User: The target is a DUF5678 domain-containing protein from Planctomycetota.

Target sequence: MNMQEFLKNRQQFCPDELAKYAGKFVAWSPDGSRILASDDDEFRLDATIKASGHDPADVLVSFVPYPDEVILGGGGIVE

Starting nanobody, numbered sequentially along the chain: QVQLVESGGGLVQAGGSLRLSCAASGRTRSIIAMAWFRQAPGKEREFVAAVILDVLTYYADSVKGRFTISRDNAKNTVFLQMNSLKPEDTAVYYCAAGRTFYLSPSRSYYAYWGQGTQVTVSS

Predicted starting complex, target first:
Amino acid sequence: MNMQEFLKNRQQFCPDELAKYAGKFVAWSPDGSRILASDDDEFRLDATIKASGHDPADVLVSFVPYPDEVILGGGGIVE
Amino acid sequence: QVQLVESGGGLVQAGGSLRLSCAASGRTRSIIAMAWFRQAPGKEREFVAAVILDVLTYYADSVKGRFTISRDNAKNTVFLQMNSLKPEDTAVYYCAAGRTFYLSPSRSYYAYWGQGTQVTVSS
Repeated sequence: MNMQEFLKNRQQFCPDELAKYAGKFVAWSPDGSRILASDDDEFRLDATIKASGHDPADVLVSFVPYPDEVILGGGGIVE
Repeated sequence: QVQLVESGGGLVQAGGSLRLSCAASGRTRSIIAMAWFRQAPGKEREFVAAVILDVLTYYADSVKGRFTISRDNAKNTVFLQMNSLKPEDTAVYYCAAGRTFYLSPSRSYYAYWGQGTQVTVSS
């Protein structure tokens, strides 16, 4: 897995689309370009990842904060 | 569950170097960011450095050029190389881990914390 390519693609993910997942955990495709699954319970998400044909151990999962909790500088560090 | 364990602290003379390590165990695939914070006696815990995945790094102004954060390729260990140490760097150093791509120097963005390791810099 190329983490530089993953982060590049993740940072290009449409912010309005990502905001639909606010308050949830999301599972990312290996290249960081697509959301494979979401759930408000991180542990329940593993079952969904398995059902989609992926090994949960190989899938990056992140939490999507609400927009008012983040002062954006391109999806990285918030000042 | 994620557990973080720091090591590498100690006593060092001003101008010296230390390398801190933080080993993560448990459900580590949801760790997007790892960070170091520090707390001197009687002060608030303050941000030192962070790394997102093993790619994007960010430093507090007070440590830029002296400290380097890095993360193991396996993504289970983060390091803080501290060079040109000053007495003002004396603190308990805490490892922290976050689950979001959006980070703040605020402690509230980090879900997991270690117990801390003491760094003492003598003049």

Reply: All structures and effects here come from comparing computed predictions, not from measurements.

User: Does mutating the binder's Ser30 to Tyr, Arg99 to Asn and Tyr102 to Ile cost us any binding?

Reply: No, it gains a great deal of predicted binding, and this variant becomes the reference. In CDR1, Ser30 touches only the target's Val61, whereas tyrosine also reaches Phe25 and Glu42. In CDR3, Asn99 gives up Phe25 but keeps the backbone hydrogen bond to the target's Phe63, while Ile102 loses most of tyrosine's packing. The new ring at position 30 plausibly helps, though no mutation is isolated.

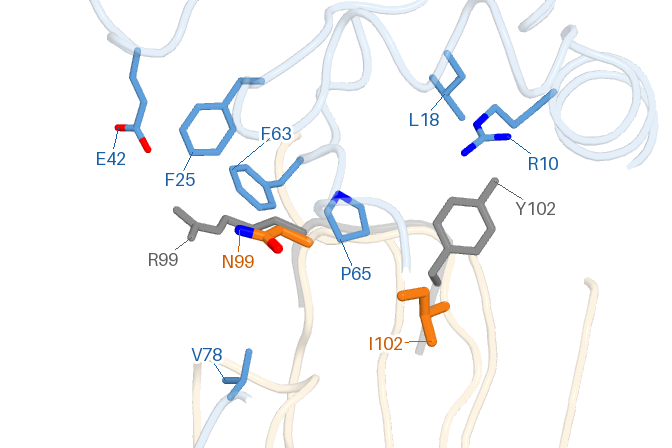
Tyr102 to Ile and Arg99 to Asn near the target's Phe25, Phe63 and Pro65, with old side chains gray, new ones orange and target residues blue. Here and below, any dashes link polar atoms that lie close in one sampled model; a bond that most other predictions lack is treated as absent in the text.

User: If we introduce Tyr30 to Thr and Leu53 to Tyr, should we expect improvement?

Reply: No, expect a steep decline, so the reference stands. The variant has no reliable predicted placement. Threonine may be too short to replace Tyr30's packing, and tyrosine may crowd the spot where Leu53, in CDR2, meets the target's Met3 and Phe6.

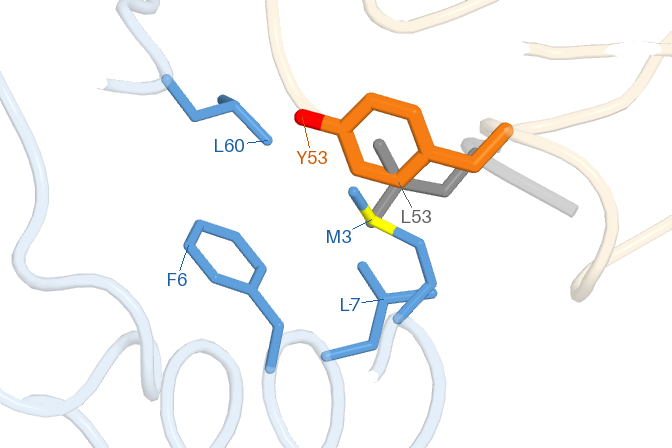
Leu53 to Tyr beside the target's Met3, Phe6, Leu7 and Leu60.

User: By your best estimate, do Leu53 to Lys and Asn99 to Ile strengthen, weaken or preserve binding?

Reply: They weaken it greatly, by this estimate, and are dropped. Lys53 trades the target's Phe6 for Leu60, and Ile99 adds packing against Phe63. The binder shifts, and its Arg29 loses a backbone hydrogen bond to the target's Val61. A charge among hydrophobic side chains may be the problem.

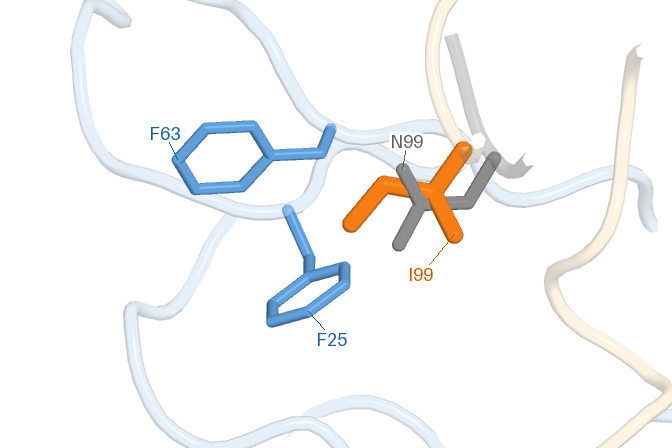
Asn99 to Ile beside the target's Phe25 and Phe63.

User: Might a variant with Arg27 to Gln and Asn99 to Thr bind more poorly?

Reply: Yes, poorer binding is expected, so we keep the reference. In CDR1, Arg27's salt bridge to the target's Glu42 becomes a hydrogen bond from neutral glutamine, probably a poorer match for this acidic patch. Thr99 retains its backbone bond, but the binder's Arg29 again loses its own to Val61.

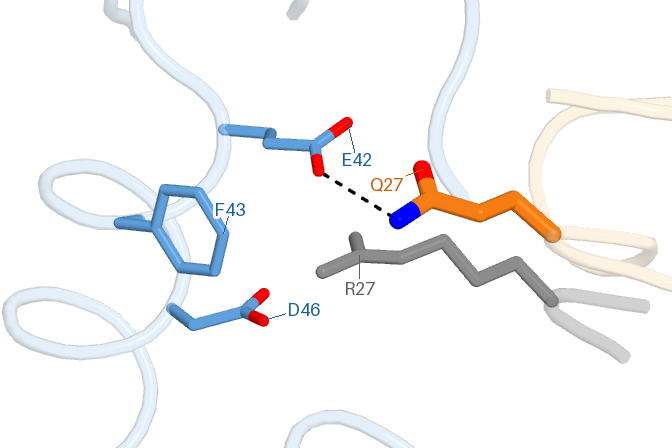
Arg27 to Gln near the target's Glu42, Phe43 and Asp46.

User: Do Asp54 to Asn, Val55 to Glu and Asn99 to Arg cost us anything?

Reply: Yes, much predicted binding is lost, and the reference holds. In CDR2, Asn54 lets go of the target's Met3, and Glu55 keeps Met3 and Leu7 but loses Gln4. Arg99 packs against the target's Phe25 and Phe63, yet the variant still suffers, perhaps because glutamate puts a charge against a largely hydrophobic helix face.

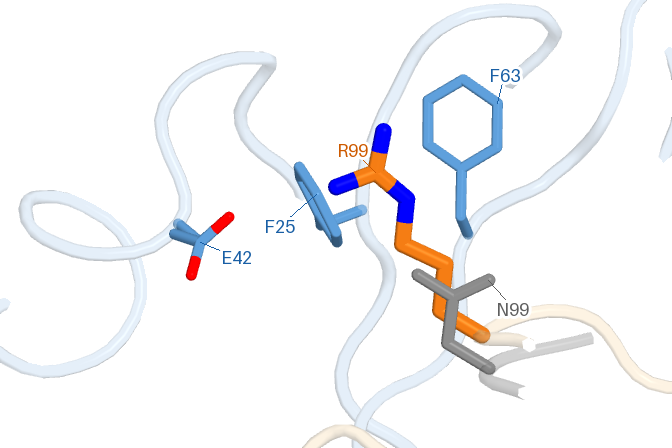
Asn99 to Arg near the target's Phe25, Glu42 and Phe63.

User: Should we expect improvement from Ile32 to Met, Ile52 to Ser and Val55 to Ile?

Reply: No, expect a large decline; none is kept. Met32, in CDR1, rests on the target's Ser62 as isoleucine does. In CDR2, however, Ser52 loses the target's Leu7, and Ile55 loses valine's hold on Met3, Gln4 and Leu7. The binder's Leu53 and Asp54 move onto Leu7, apparently without making up for it.

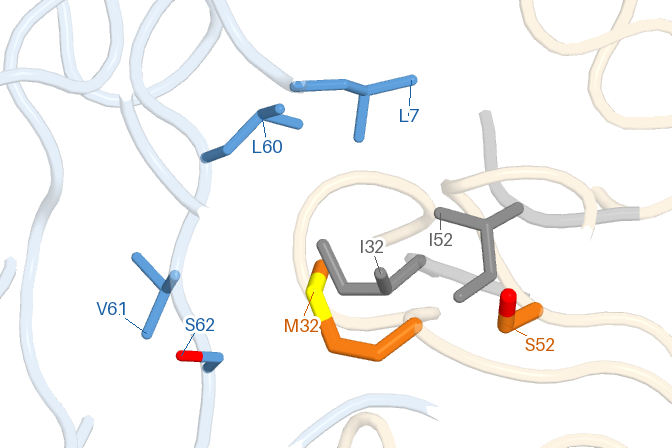
Ile32 to Met and Ile52 to Ser near the target's Leu7 and Ser62.

User: What is your estimate for Ile52 to Leu alone: stronger, weaker or unchanged?

Reply: Stronger, by this estimate, making it the new reference. Both side chains lie against the target's Leu7, while the binder's neighboring Leu53 switches from Phe6 to Leu7. Leucine has the same size and hydrophobicity but branches farther from the backbone, which may let CDR2 settle more comfortably on the helix.

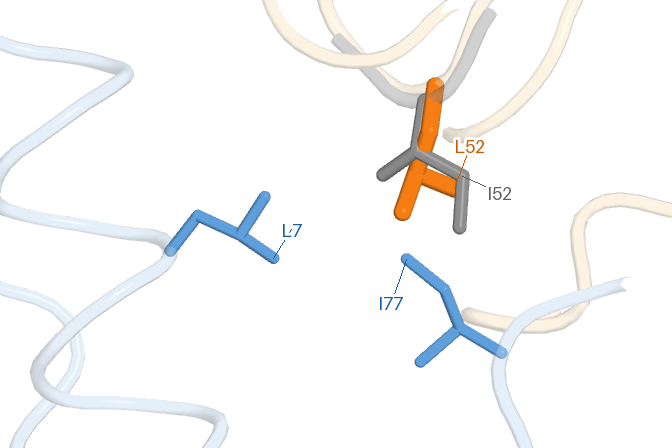
Ile52 to Leu near the target's Leu7 and Ile77.

User: Might Val55 to Glu with Leu103 to Gln bind the target more poorly?

Reply: Yes, much poorer binding is expected, and the reference stays. Glu55 keeps valine's contacts with the target's Met3, Gln4 and Leu7, but burying a carboxylate there is probably costly. In CDR3, Gln103 loses leucine's faint touch on the target's Gly76 and Ile77. The binder's Tyr30 also loses a hydrogen bond to the Glu42 backbone.

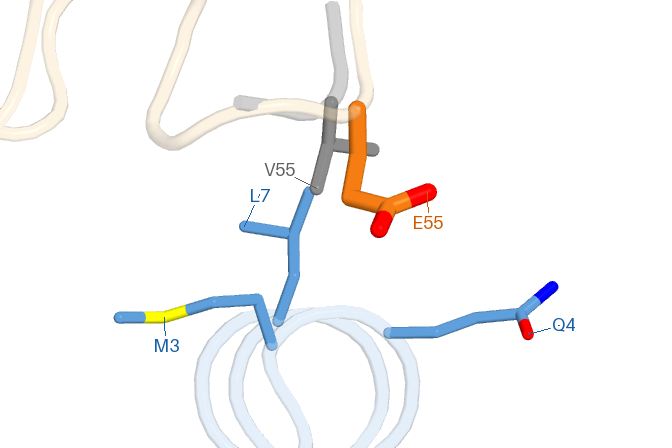
Val55 to Glu beside the target's Met3, Gln4 and Leu7.

User: Is there a binding cost to Tyr30 to Ser, Asp54 to Glu and Ile102 to Arg?

Reply: Yes, predicted binding falls, so these are set aside. Arg102 improves on isoleucine's light contact, packing against the target's Pro65 and forming a salt bridge with Asp68, while Glu54 stays on Met3. But Ser30 loses Phe25 and the hydrogen bond to Glu42, and only grazes Glu42 and Val61. Losing the ring probably outweighs the new salt bridge.

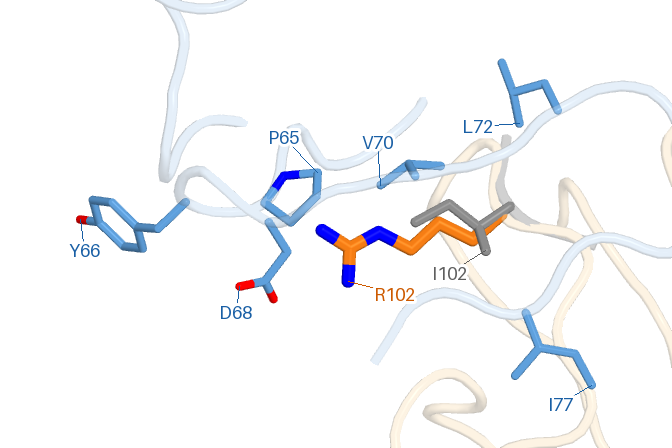
Ile102 to Arg near the target's Pro65 and Asp68.

User: If we introduce Tyr30 to Ser, Leu56 to Phe and Ile102 to Tyr, should the binder improve?

Reply: No, expect a sharp decline, leaving the reference in place. Phe56, in CDR2, keeps the target's Leu7 and adds Glu79, and Tyr102 packs against Pro65, Val70 and Val78. Ser30 again gives up most of tyrosine's contacts. Extra contact toward the target's C-terminus seems a poor substitute, though the new rings could carry costs of their own.

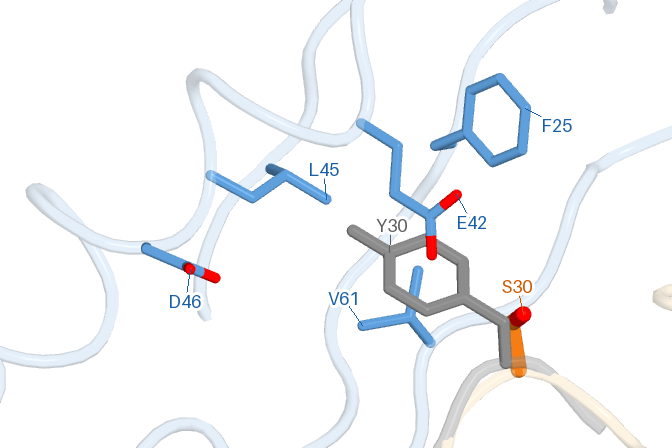
Tyr30 to Ser near the target's Phe25, Glu42 and Val61.

User: Would you estimate that Tyr30 to Phe, Thr100 to Ile and Phe101 to Ser strengthen, weaken or preserve binding?

Reply: They weaken it severely, by this estimate, and are discarded. No dependable pose emerges. In the reference, CDR3's Phe101 nestles among the target's Phe6, Leu7, Arg10, Trp28 and Ser62, a pocket that serine is presumably too small to fill. Removing Tyr30's hydroxyl, or changing Thr100 against the target's Phe63 and Pro65, may also contribute.

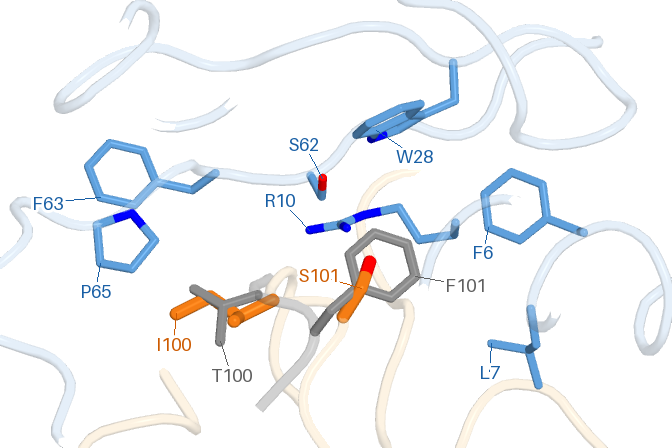
Phe101 to Ser and Thr100 to Ile near the target's Phe6, Trp28, Phe63 and Pro65.

User: Might the Leu52 to Ala, Phe101 to Tyr variant bind more poorly?

Reply: Yes, far poorer binding is expected, with no trustworthy pose, so the reference remains. Alanine probably falls short of the target's Leu7, and tyrosine would push a polar hydroxyl into Phe101's largely hydrophobic pocket. Either could be responsible.

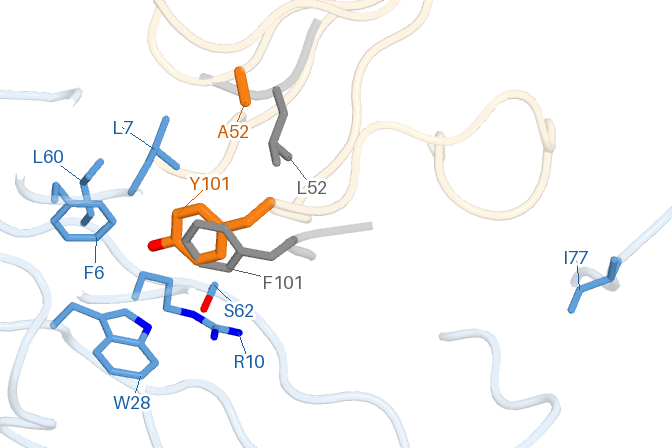
Phe101 to Tyr and Leu52 to Ala near the target's Phe6, Leu7 and Trp28.

User: Does Ile31 to Glu cost us anything?

Reply: Yes, a large loss is predicted, and isoleucine stays. Ile31 only brushes the target's Leu60, and glutamate makes no lasting contact. Yet the binder shifts: its Arg27 leaves the target's Phe43, and its Arg29 loses packing on Pro56 and the backbone bond to Val61. Ile31 may support the shape of CDR1, or the added negative charge may be unwelcome near an acidic target surface.

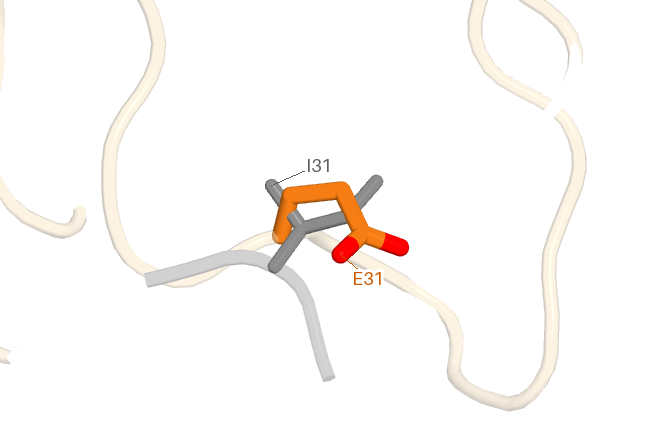
Ile31 to Glu, with no target residue close enough to be drawn.

User: Should we expect the binder to improve with Asp54 to Leu and Ile102 to Val?

Reply: No, expect a major decline; the reference is unchanged. Leu54 still meets the target's Met3, and Val102 loses only a glancing contact with Pro65, which explains little. Elsewhere, the binder's Phe101 loses Leu7, Arg27 loses Phe43 and Tyr30 loses its hydrogen bond, suggesting a wider disturbance of the loops.

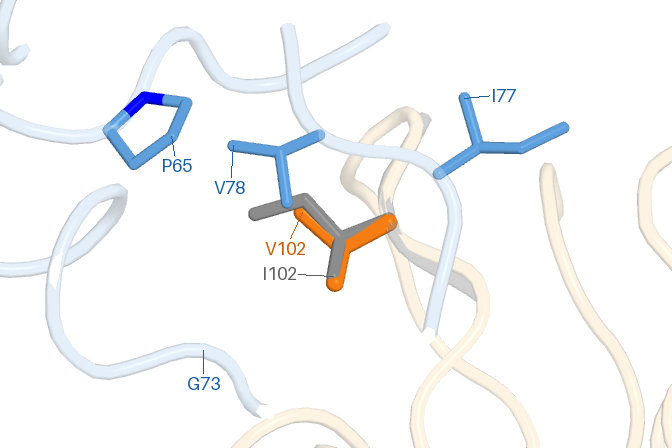
Ile102 to Val near the target's Pro65 and Ile77.

User: What is your best estimate for Ala33 to Thr with Ser106 to Arg?

Reply: Binding strengthens, by this estimate, and the variant becomes the reference. Position 33, in CDR1, has no steady target contact before or after. In CDR3, Arg106 just reaches the target's Ile71, which serine does not. The binder's Leu53 regains Phe6, but its Arg27 loses Phe43 and a salt bridge to Asp46, and Arg29 loses packing on Pro56. These contacts do not explain the gain.

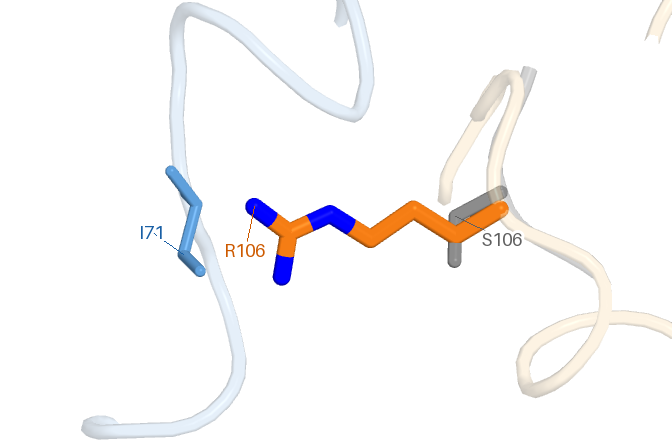
Ser106 to Arg near the target's Ile71.

User: Might Ile31 to Val, Leu52 to Phe and Val55 to Tyr make binding poorer?

Reply: Yes, much poorer binding is expected, and none carries forward. The variant cannot be placed with confidence. Leu52 and Val55 both sit against the target's Leu7, where aromatic rings may be too bulky. Shortening Ile31 could also unsettle CDR1.

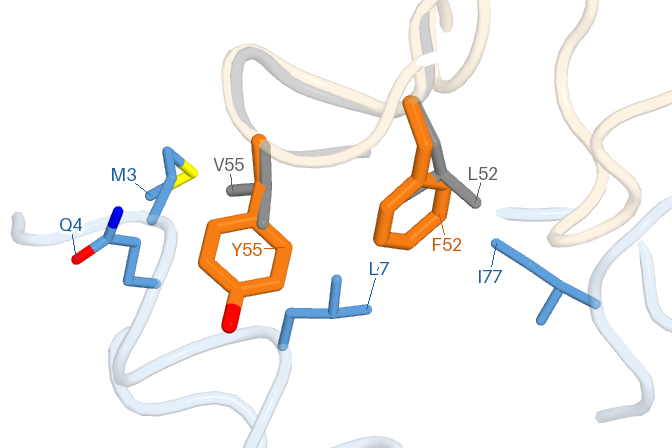
Val55 to Tyr and Leu52 to Phe, laid onto the reference's pose near the target's Met3, Gln4 and Leu7.

User: Do Leu56 to Ile and Thr100 to Ile cost us any binding?

Reply: Yes, predicted binding drops, so the reference stands. Ile56 keeps the target's Leu7, and Ile100 keeps Phe63 and Pro65. The binder's Arg27 and Arg29 even recover contacts with Asp46 and Pro56. However, its Phe101 loses the target's Trp28, so a slightly displaced ring may account for the decline.

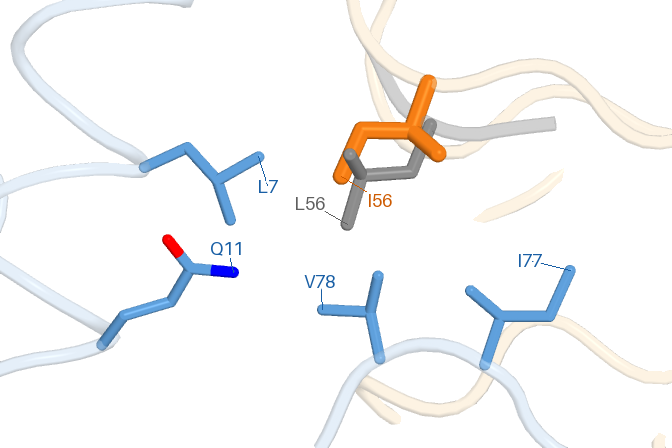
Leu56 to Ile near the target's Leu7 and Gln11.

User: If we introduce Ile32 to Phe, should we expect improvement?

Reply: No, expect a steep decline, and the mutation is dropped. Ile32 rests against the target's Ser62, whereas phenylalanine leaves no credible pose. The binder's Phe101 also touches Ser62, so there may be too little room for another ring.

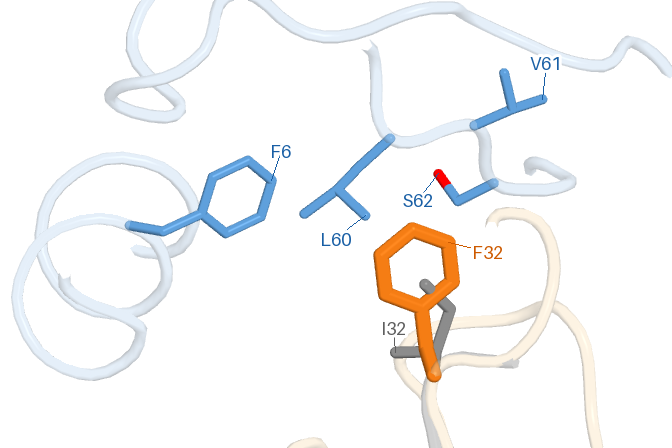
Ile32 to Phe near the target's Phe6, Leu60, Val61 and Ser62.

User: Which design is best overall?

Reply: The one combining Ser30 to Tyr, Ala33 to Thr, Ile52 to Leu, Arg99 to Asn, Tyr102 to Ile and Ser106 to Arg. It is predicted to bind far better than the start, with a confidently modelled interface.

Its sequence: QVQLVESGGGLVQAGGSLRLSCAASGRTRYIITMAWFRQAPGKEREFVAAVLLDVLTYYADSVKGRFTISRDNAKNTVFLQMNSLKPEDTAVYYCAAGNTFILSPRRSYYAYWGQGTQVTVSS

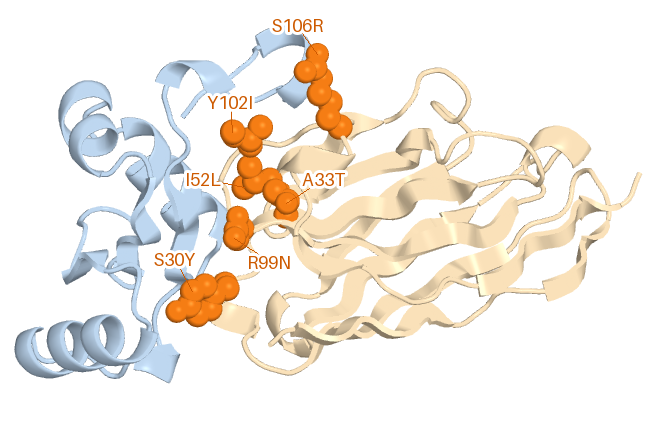
The final complex, with the target pale blue, the binder pale orange and side chains that differ from the start as orange spheres.

User: What does this target want from a binder?

Reply: The predictions favor closely fitted hydrophobic packing with polar contacts alongside, though most mutations come in groups, so individual roles are inferred. The binder's Phe101 fills the pocket around the target's Phe6, Leu7 and Trp28. Its Leu52, Leu53, Val55 and Leu56 supply aliphatic side chains to the helix face bearing Met3 and Leu7, with Asp54 also resting on Met3.

The binder's Tyr30 covers the target's Phe25 and Val61 and hydrogen-bonds to Glu42, while positively charged Arg27 and Arg29 pair with the target's Glu42 and Asp46. Backbone hydrogen bonds run from the binder's Arg29 and Asn99 to the target's Val61 and Phe63, with Thr100 packed alongside. Isoleucine suits binder positions 31 and 32, and the Thr33 and Arg106 pair is favored for unclear reasons.

The predictions argue against shrinking the binder's Tyr30 or Leu52, replacing Phe101, putting charges at 31, 53 or 55, and placing rings at 32, 52, 53 or 55. Added contacts toward the target's C-terminus do not appear to repay losses at these core positions.